Single changes in an antibody Fv directed at a Bacillus helix-turn-helix regulator

The starting design is an antibody Fv that sits against a mostly helical face of a helix-turn-helix transcriptional regulator from Bacillus. The structures and outcomes described here are all predicted by computation, and none has been checked in the laboratory. Residues are numbered sequentially along each chain, not by a standard antibody scheme.

Target sequence: MLNIEDRYLLHMQLTKQRKMKIKEIAESVYRTPSLISRYFNGKCNVSAEVENALVNLNKDTPGI

Starting design: VH: QVQLLESGGGLVQPGGSLRLSCAASGFTFSFYYMSWVRQAPGKGLEWVSGIQSKPPDTYYADSVKGRFTISRDNSKNTLYLQMNSLRAEDTAVYYCARLGYGLDDYILLDYWGQGTLVTVSS VL: QSVLTQPPSASGTPGQRVTISCSGSSSNIGSNDVSWYQQLPGTAPKLLIYKNNNRPSGVPDRFSGSKSGTSASLAISGLQSEDEADYYCSADGSKPYSDVFGGGTKLTVL

Structure prediction before any mutation:
Amino acid sequence: MLNIEDRYLLHMQLTKQRKMKIKEIAESVYRTPSLISRYFNGKCNVSAEVENALVNLNKDTPGI
Amino acid sequence: QVQLLESGGGLVQPGGSLRLSCAASGFTFSFYYMSWVRQAPGKGLEWVSGIQSKPPDTYYADSVKGRFTISRDNSKNTLYLQMNSLRAEDTAVYYCARLGYGLDDYILLDYWGQGTLVTVSS
Amino acid sequence: QSVLTQPPSASGTPGQRVTISCSGSSSNIGSNDVSWYQQLPGTAPKLLIYKNNNRPSGVPDRFSGSKSGTSASLAISGLQSEDEADYYCSADGSKPYSDVFGGGTKLTVL
């Protein structure tokens, strides 16, 4: 499970760097936007499968 | 209480250099993405630069790229903006701002400093 | 030049409803949520509206926002003298971590 700092970084990279909406992120991992938002804020955990899927959304090199 | 305090503004000639500082307190500075936003006198706001917390990757508006350098010193809770090759159009109040969460976990510039004035003039 | 277009000024009398428009493009307002900032004279900007129509704690419900297509609007009902300020719209820009802002609207309360 990523610590709170690494969750913040992942959240910022997906939304500000890759321009994904929270709804799109949640859909990509088959979860609700509310759950994913609470996960990023450290208010809940998700399964390792879901967390790895979130990390993998960020694996491609962004276009700058 | 979150506080951001800018300093280092002043009068400088075109082509000159100036270094701005932003002292942060009341939060874990090293956690947050930080930004500089400027406001020319009587004009609107313009995003200038930002720096990520880890790794400390940097981002710049086209208008300042190659001339300005953002940096941070997490041991001093301080954000910096080194401004080189200054032009008259860089004249503005420069604000330090934090990228945080609002209500509903929405990402936004949630806290701003009071600003520091940079005047570029002969 | 500002990326988002706002009228340079607006005015009203106490108790009136005023609106401030913000016009952008598909790459900013059309694809992203809009925030509004209030800047009282001599102070830094303060968040007023986020996610198009959400108010942070402490912002009165007489402030509201809307978004349609590539345009957004801030509405102030029951106008009060303390509402005299500059108002800026904002959205995510096309570059990573960038923000775009409107040129600001000076609201005068007559």

The heavy chain covers one end of the site. Heavy Phe31 and Tyr32 lie against target Tyr8, which also forms hydrogen bonds with the backbone of heavy Tyr33 and Leu99. In CDR-H3, heavy Leu99, Tyr101 and Ile107 spread over the helix bearing target His11, Met12 and Lys16, while heavy Asp105 reaches target Asn41 and Lys43. The light chain meets the other end, with light Asp92 and Tyr97 engaging target Lys16 and backbone groups bonding to target Lys19 and Lys21. Each mutant is compared with the parent sequence, meaning the best design up to that point.

The first mutant, heavy Met34Ile, has about the same predicted affinity as the parent sequence. Neither side chain makes a steady contact with the target from this position in CDR-H1. A hydrogen bond appears elsewhere, between light Asn32 and target Lys21, but brings no clear benefit, and the methionine stays.

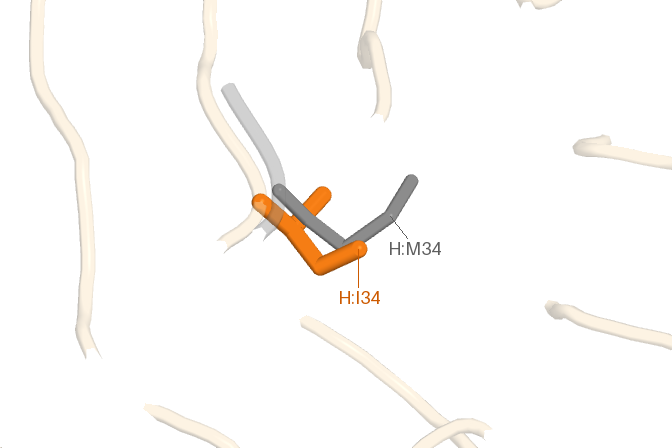
Heavy Met34Ile has no target residue near enough to draw; in the close-ups, the old side chain is gray, the new one orange and target residues blue. These views use one predicted model apiece and draw its polar contacts as dashes; the discussion ignores those that don't recur across predictions.

Light Gly93Lys lowers predicted affinity. In the parent sequence, the backbone of this CDR-L3 glycine forms a hydrogen bond with target Lys19. The mutant cannot be placed reliably on the target, so any explanation is an inference. A side chain may crowd the loop or restrict its shape, and this one also brings positive charge toward a lysine. The change is discarded.

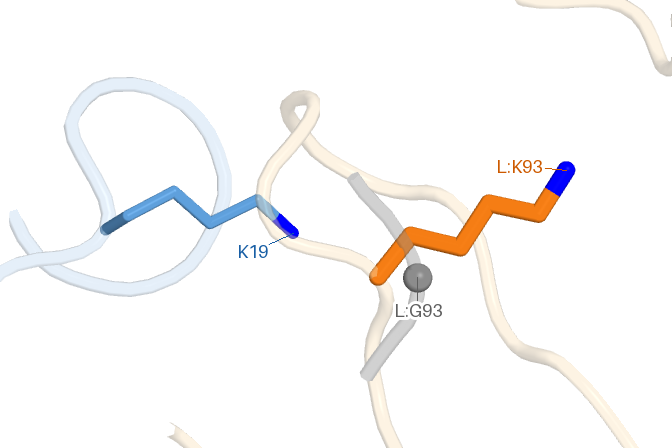
Light Gly93Lys is overlaid on the parent pose, with target Lys19.

With heavy Leu99Glu, predicted affinity is lower. The leucine rests against target Met12 and Lys16 while its backbone bonds to target Tyr8, whereas the mutant has no dependable modelled position. A glutamate might seem a good partner for the lysine, but it probably gives up useful nonpolar contact and puts a charge where water has limited access. Leucine is retained.

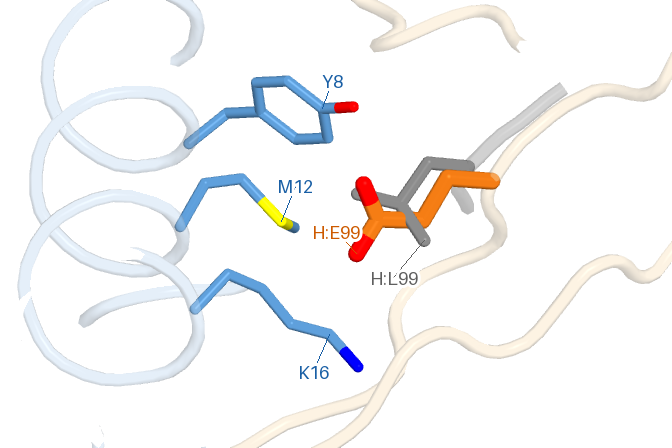
Heavy Leu99Glu is superimposed on the parent pose, with target Tyr8, Met12 and Lys16.

Changing heavy Ile107 to asparagine, Ile107Asn, gives lower predicted affinity. The CDR-H3 isoleucine lies across target His11, Met12, Thr15 and Lys16, a patch with much exposed hydrocarbon. How the mutant would sit is uncertain. Its polar amide would have to shed water to occupy this patch, probably without finding compensating hydrogen bonds, and the change is not kept.

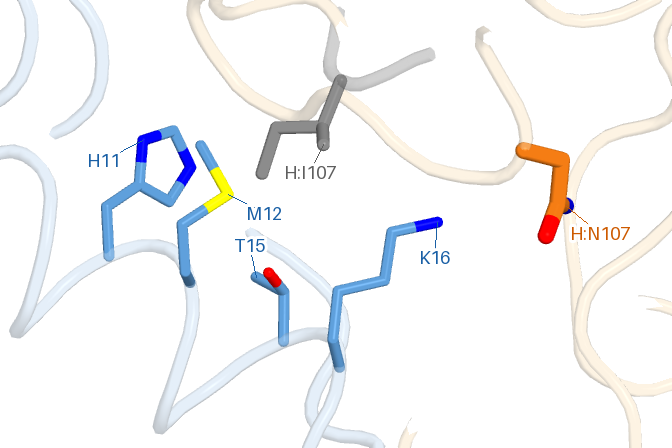
Heavy Ile107Asn is laid onto the parent pose, with target His11, Met12, Thr15 and Lys16.

Light Tyr97Trp leaves predicted affinity essentially unchanged. Both rings contact target Met12, Lys16 and Gln17, and both residues make a backbone-to-backbone hydrogen bond with that lysine. Tryptophan also reaches target Gln13 and bonds to target Gln17, and light Asp99 gains a salt bridge with target Lys16. However, heavy Gln52 loses contact with target Leu9, and heavy Ile107 with target Lys16. The gains and losses may cancel, and tyrosine remains.

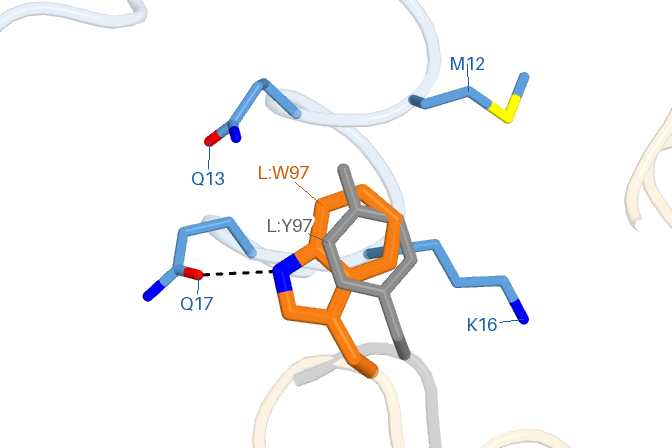
Light Tyr97Trp is shown with target Met12, Gln13, Lys16 and Gln17.

For heavy Tyr33Val, predicted affinity is higher. The tyrosine in CDR-H1 engages the target only through its backbone hydrogen bond to target Tyr8. Valine preserves that bond and adds close contact with target Tyr8 and Met12, suggesting that a compact nonpolar side chain fits here better than a large ring. Light Asn32 gains a hydrogen bond to target Lys21, while heavy Gln52 parts from target Leu9 and heavy Leu99 from target Lys16. This mutant becomes the parent sequence.

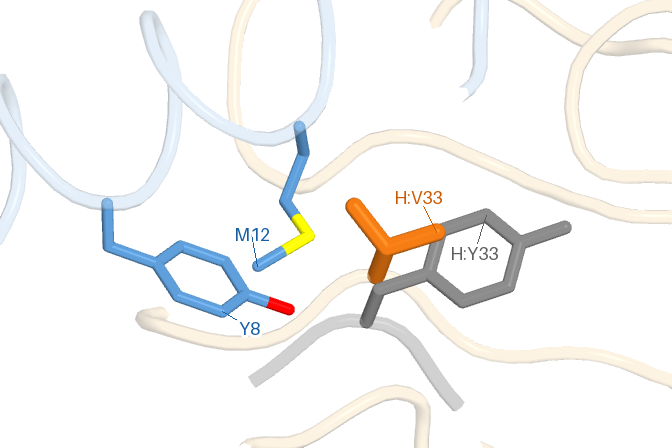
Heavy Tyr33Val is shown with target Tyr8 and Met12.

Light Ser98Ile reduces predicted affinity. Serine and isoleucine both only graze target Lys19, so the larger side chain adds little directly. Elsewhere, heavy Leu99 regains target Lys16, heavy Ile107 picks up target Thr15, and light Asp99 pairs with target Lys16. The contact of heavy Val33 with target Met12 is lost, as is the bond from light Asn32 to target Lys21. These mixed shifts do not clearly explain the decline. Serine stays.

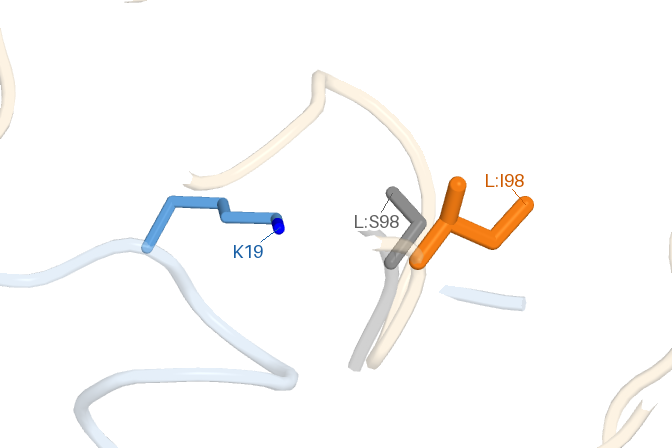
Light Ser98Ile is shown with target Lys19.

Predicted affinity holds roughly level with light Ser31Tyr. In the current parent sequence, this CDR-L1 serine scarcely reaches target Lys21. Tyrosine lies against that lysine, bonds to it through the backbone, and forms a hydrogen bond with target Glu24. Heavy Ile107 gains target Thr15, while heavy Val33 loses target Met12. New contacts at an exposed rim may be worth little because water competes for them, and the change is not adopted.

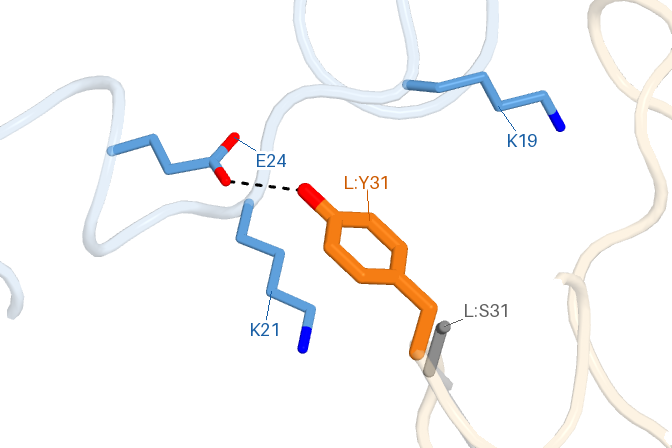
Light Ser31Tyr is shown with target Lys19, Lys21 and Glu24.

Light Gly93Val makes predicted affinity much lower. The glycine bonds through its backbone to target Lys19, but no reliable arrangement emerges for the mutant. Since valine is uncharged, repulsion cannot account for both this result and the earlier one with lysine. More likely, the loop needs the small size or backbone freedom of glycine, which a branched residue would particularly compromise. Glycine is retained.

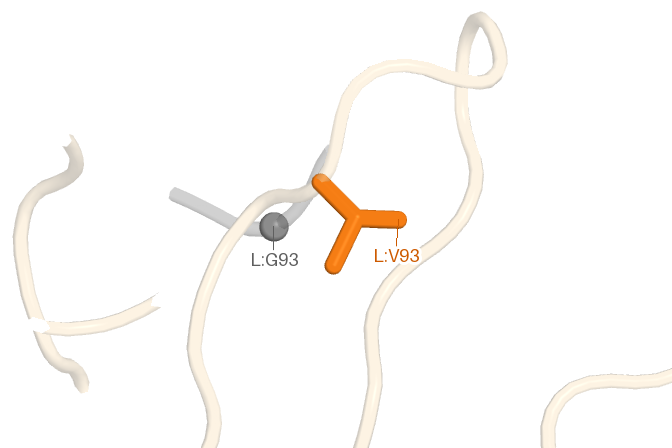
Light Gly93Val is shown, with no target residue close enough to include.

The mutant heavy Ile107Pro has higher predicted affinity. In the parent sequence, isoleucine touches target His11, Met12 and Lys16, while proline touches target Met12, Thr15 and Lys16. Heavy Gln52 gains a hydrogen bond to target Gln13, although heavy Phe31 loses target Tyr8 and heavy Val33 loses target Met12. Unlike asparagine, proline keeps the position nonpolar, and its ring may also hold CDR-H3 in a suitable shape. The parent sequence now carries heavy Tyr33Val/Ile107Pro.

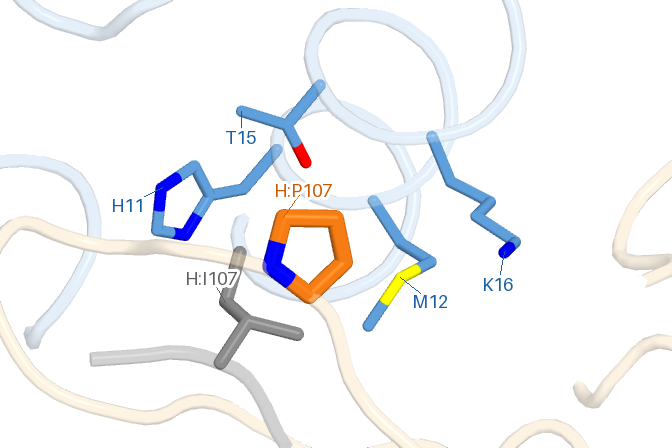
Heavy Ile107Pro is shown with target His11, Met12, Thr15 and Lys16.

With heavy Val33Pro, predicted affinity is far lower. Proline contacts target Met12, but gives up valine's contact and backbone hydrogen bond with target Tyr8. Heavy Leu99 loses its bond to that tyrosine too, and heavy Gln52 its bond to target Gln13. Heavy Phe31 regains target Tyr8 and the backbone of heavy Pro107 bonds to target Lys16, apparently without compensating. Proline lacks the backbone NH that tyrosine and valine both supply, which is a likely cause. Valine stays.

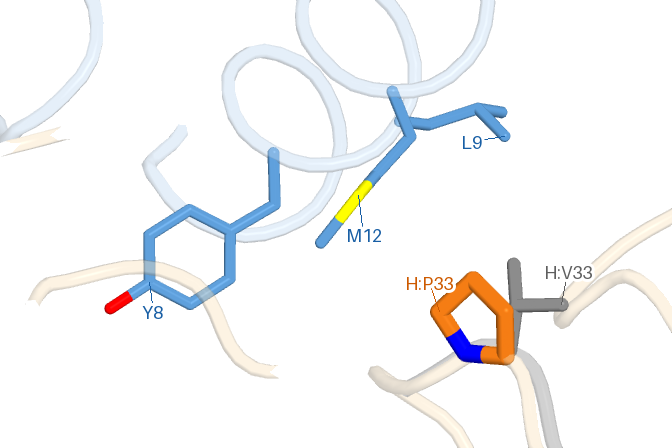
Heavy Val33Pro is shown with target Tyr8, Leu9 and Met12.

Heavy Gly100Glu produces a large fall in predicted affinity. The glycine makes only glancing contact with target Met12, and the mutant's placement cannot be trusted. Flanked by heavy Leu99 and Tyr101, which both engage the target, the position may have no room for a charged side chain or may need glycine's flexibility. The change is dropped.

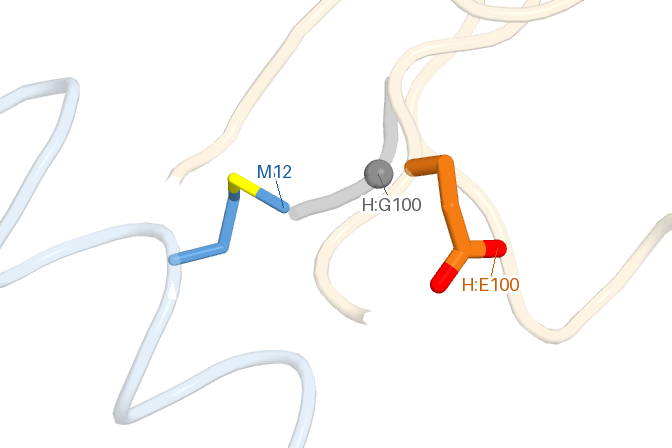
Heavy Gly100Glu is shown with target Met12.

Light Pro96Thr makes no appreciable difference to predicted affinity. Threonine sits more closely against target Gln17 than proline does, and heavy Asp105 recovers its salt bridge with target Lys43. In exchange, light Tyr97 loses target Gln17 and heavy Pro107 loses target Lys16. The position seems to accept either residue, and proline is left in place.

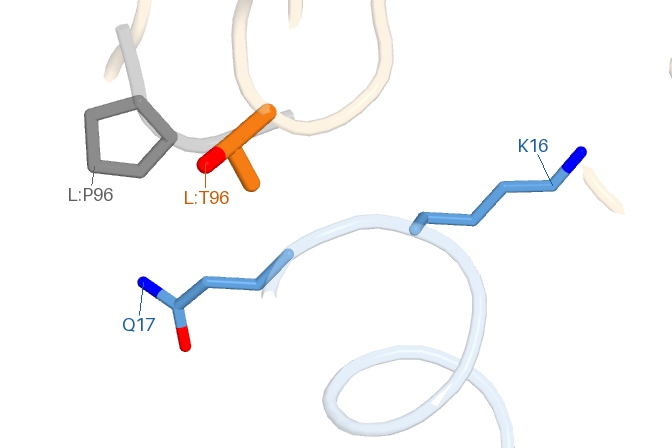
Light Pro96Thr is shown with target Lys16 and Gln17.

Predicted affinity is much lower for heavy Leu99Gly. Leucine contacts target Met12 and bonds through its backbone to target Tyr8, while the mutant settles into no convincing pose. Glycine could make the same bond in principle, but it removes the side chain and loosens the loop. Together with the glutamate result, this suggests that the position needs nonpolar bulk. Leucine is again retained.

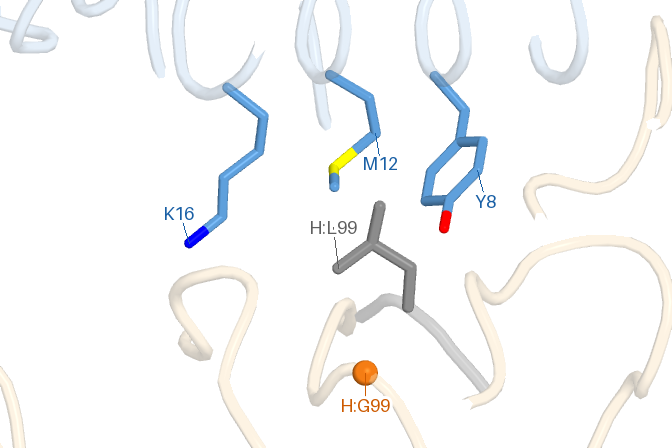
Heavy Leu99Gly is shown with target Tyr8, Met12 and Lys16.

Heavy Gln52Glu raises predicted affinity. The CDR-H2 glutamine touches target Leu9 and forms a hydrogen bond with target Gln13, whereas glutamate merely brushes target Gln13 and Gln17. Its own contacts therefore do not explain the improvement. The benefit may be indirect, since heavy Phe31 returns to target Tyr8, heavy Tyr59 meets target Gln17, and heavy Asp105 pairs with target Lys43. Added negative charge may also suit this lysine-rich face. The change joins the parent sequence.

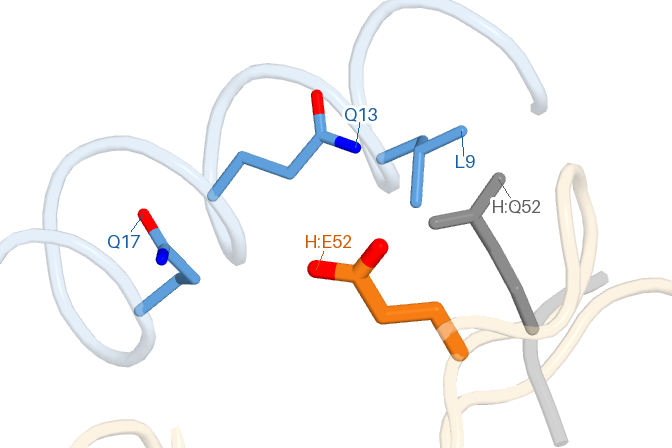
Heavy Gln52Glu is shown with target Leu9, Gln13 and Gln17.

For heavy Tyr59Asn, predicted affinity drops sharply. The tyrosine ring in CDR-H2 leans on target Gln17, and the mutant's position on the target is unresolved. Asparagine may be too short to preserve that contact or to support the neighboring loops. Tyrosine is kept.

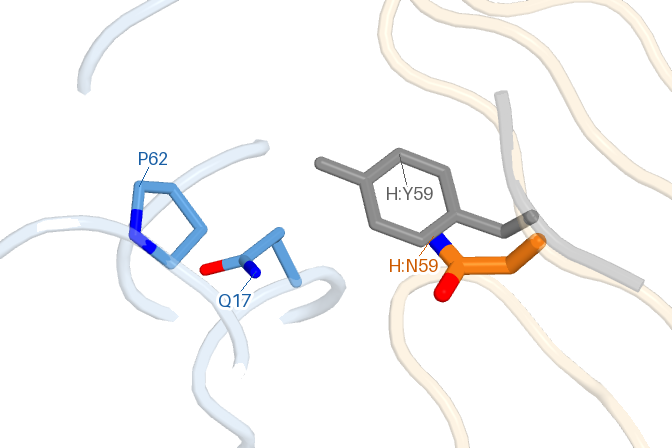
Heavy Tyr59Asn is overlaid on the parent pose, with target Gln17 and Pro62.

The best design overall is heavy Tyr33Val/Gln52Glu/Ile107Pro, with the light chain unchanged. Its predicted affinity is much higher than that of the starting design, and its interface is modelled with confidence.

Final design: VH: QVQLLESGGGLVQPGGSLRLSCAASGFTFSFYVMSWVRQAPGKGLEWVSGIESKPPDTYYADSVKGRFTISRDNSKNTLYLQMNSLRAEDTAVYYCARLGYGLDDYPLLDYWGQGTLVTVSS VL: QSVLTQPPSASGTPGQRVTISCSGSSSNIGSNDVSWYQQLPGTAPKLLIYKNNNRPSGVPDRFSGSKSGTSASLAISGLQSEDEADYYCSADGSKPYSDVFGGGTKLTVL

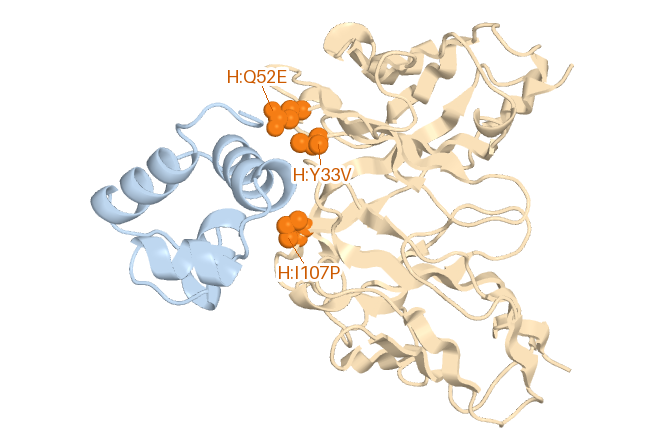
The whole final complex is shown with the target in pale blue, the binder in pale orange and the changed side chains as orange spheres.

The predictions favor a binder that surrounds target Tyr8 and Met12 with nonpolar side chains and preserves the backbone hydrogen bonds to that tyrosine. This calls for a compact residue with a backbone NH at heavy 33, leucine's bulk at heavy 99, and a nonpolar residue at heavy 107, where proline does best of those tried. Aromatic rings at heavy 31, 32 and 101 complete this region, although they are not varied here. Toward target Lys16 and Gln17, the models favor tyrosine at heavy 59 and accept tyrosine or tryptophan at light 97. Acidic residues suit the margins, where light Asp92 pairs with target Lys16 and Lys19, heavy Asp105 pairs with target Lys43, and glutamate is preferred to glutamine at heavy 52.

The same predictions argue against replacing the glycines at light 93 and heavy 100, placing polar or charged side chains at heavy 99 or 107, and introducing proline at heavy 33, isoleucine at light 98 or asparagine at heavy 59. Extra contacts from light 31, 96 or 97 bring no clear gain in predicted affinity.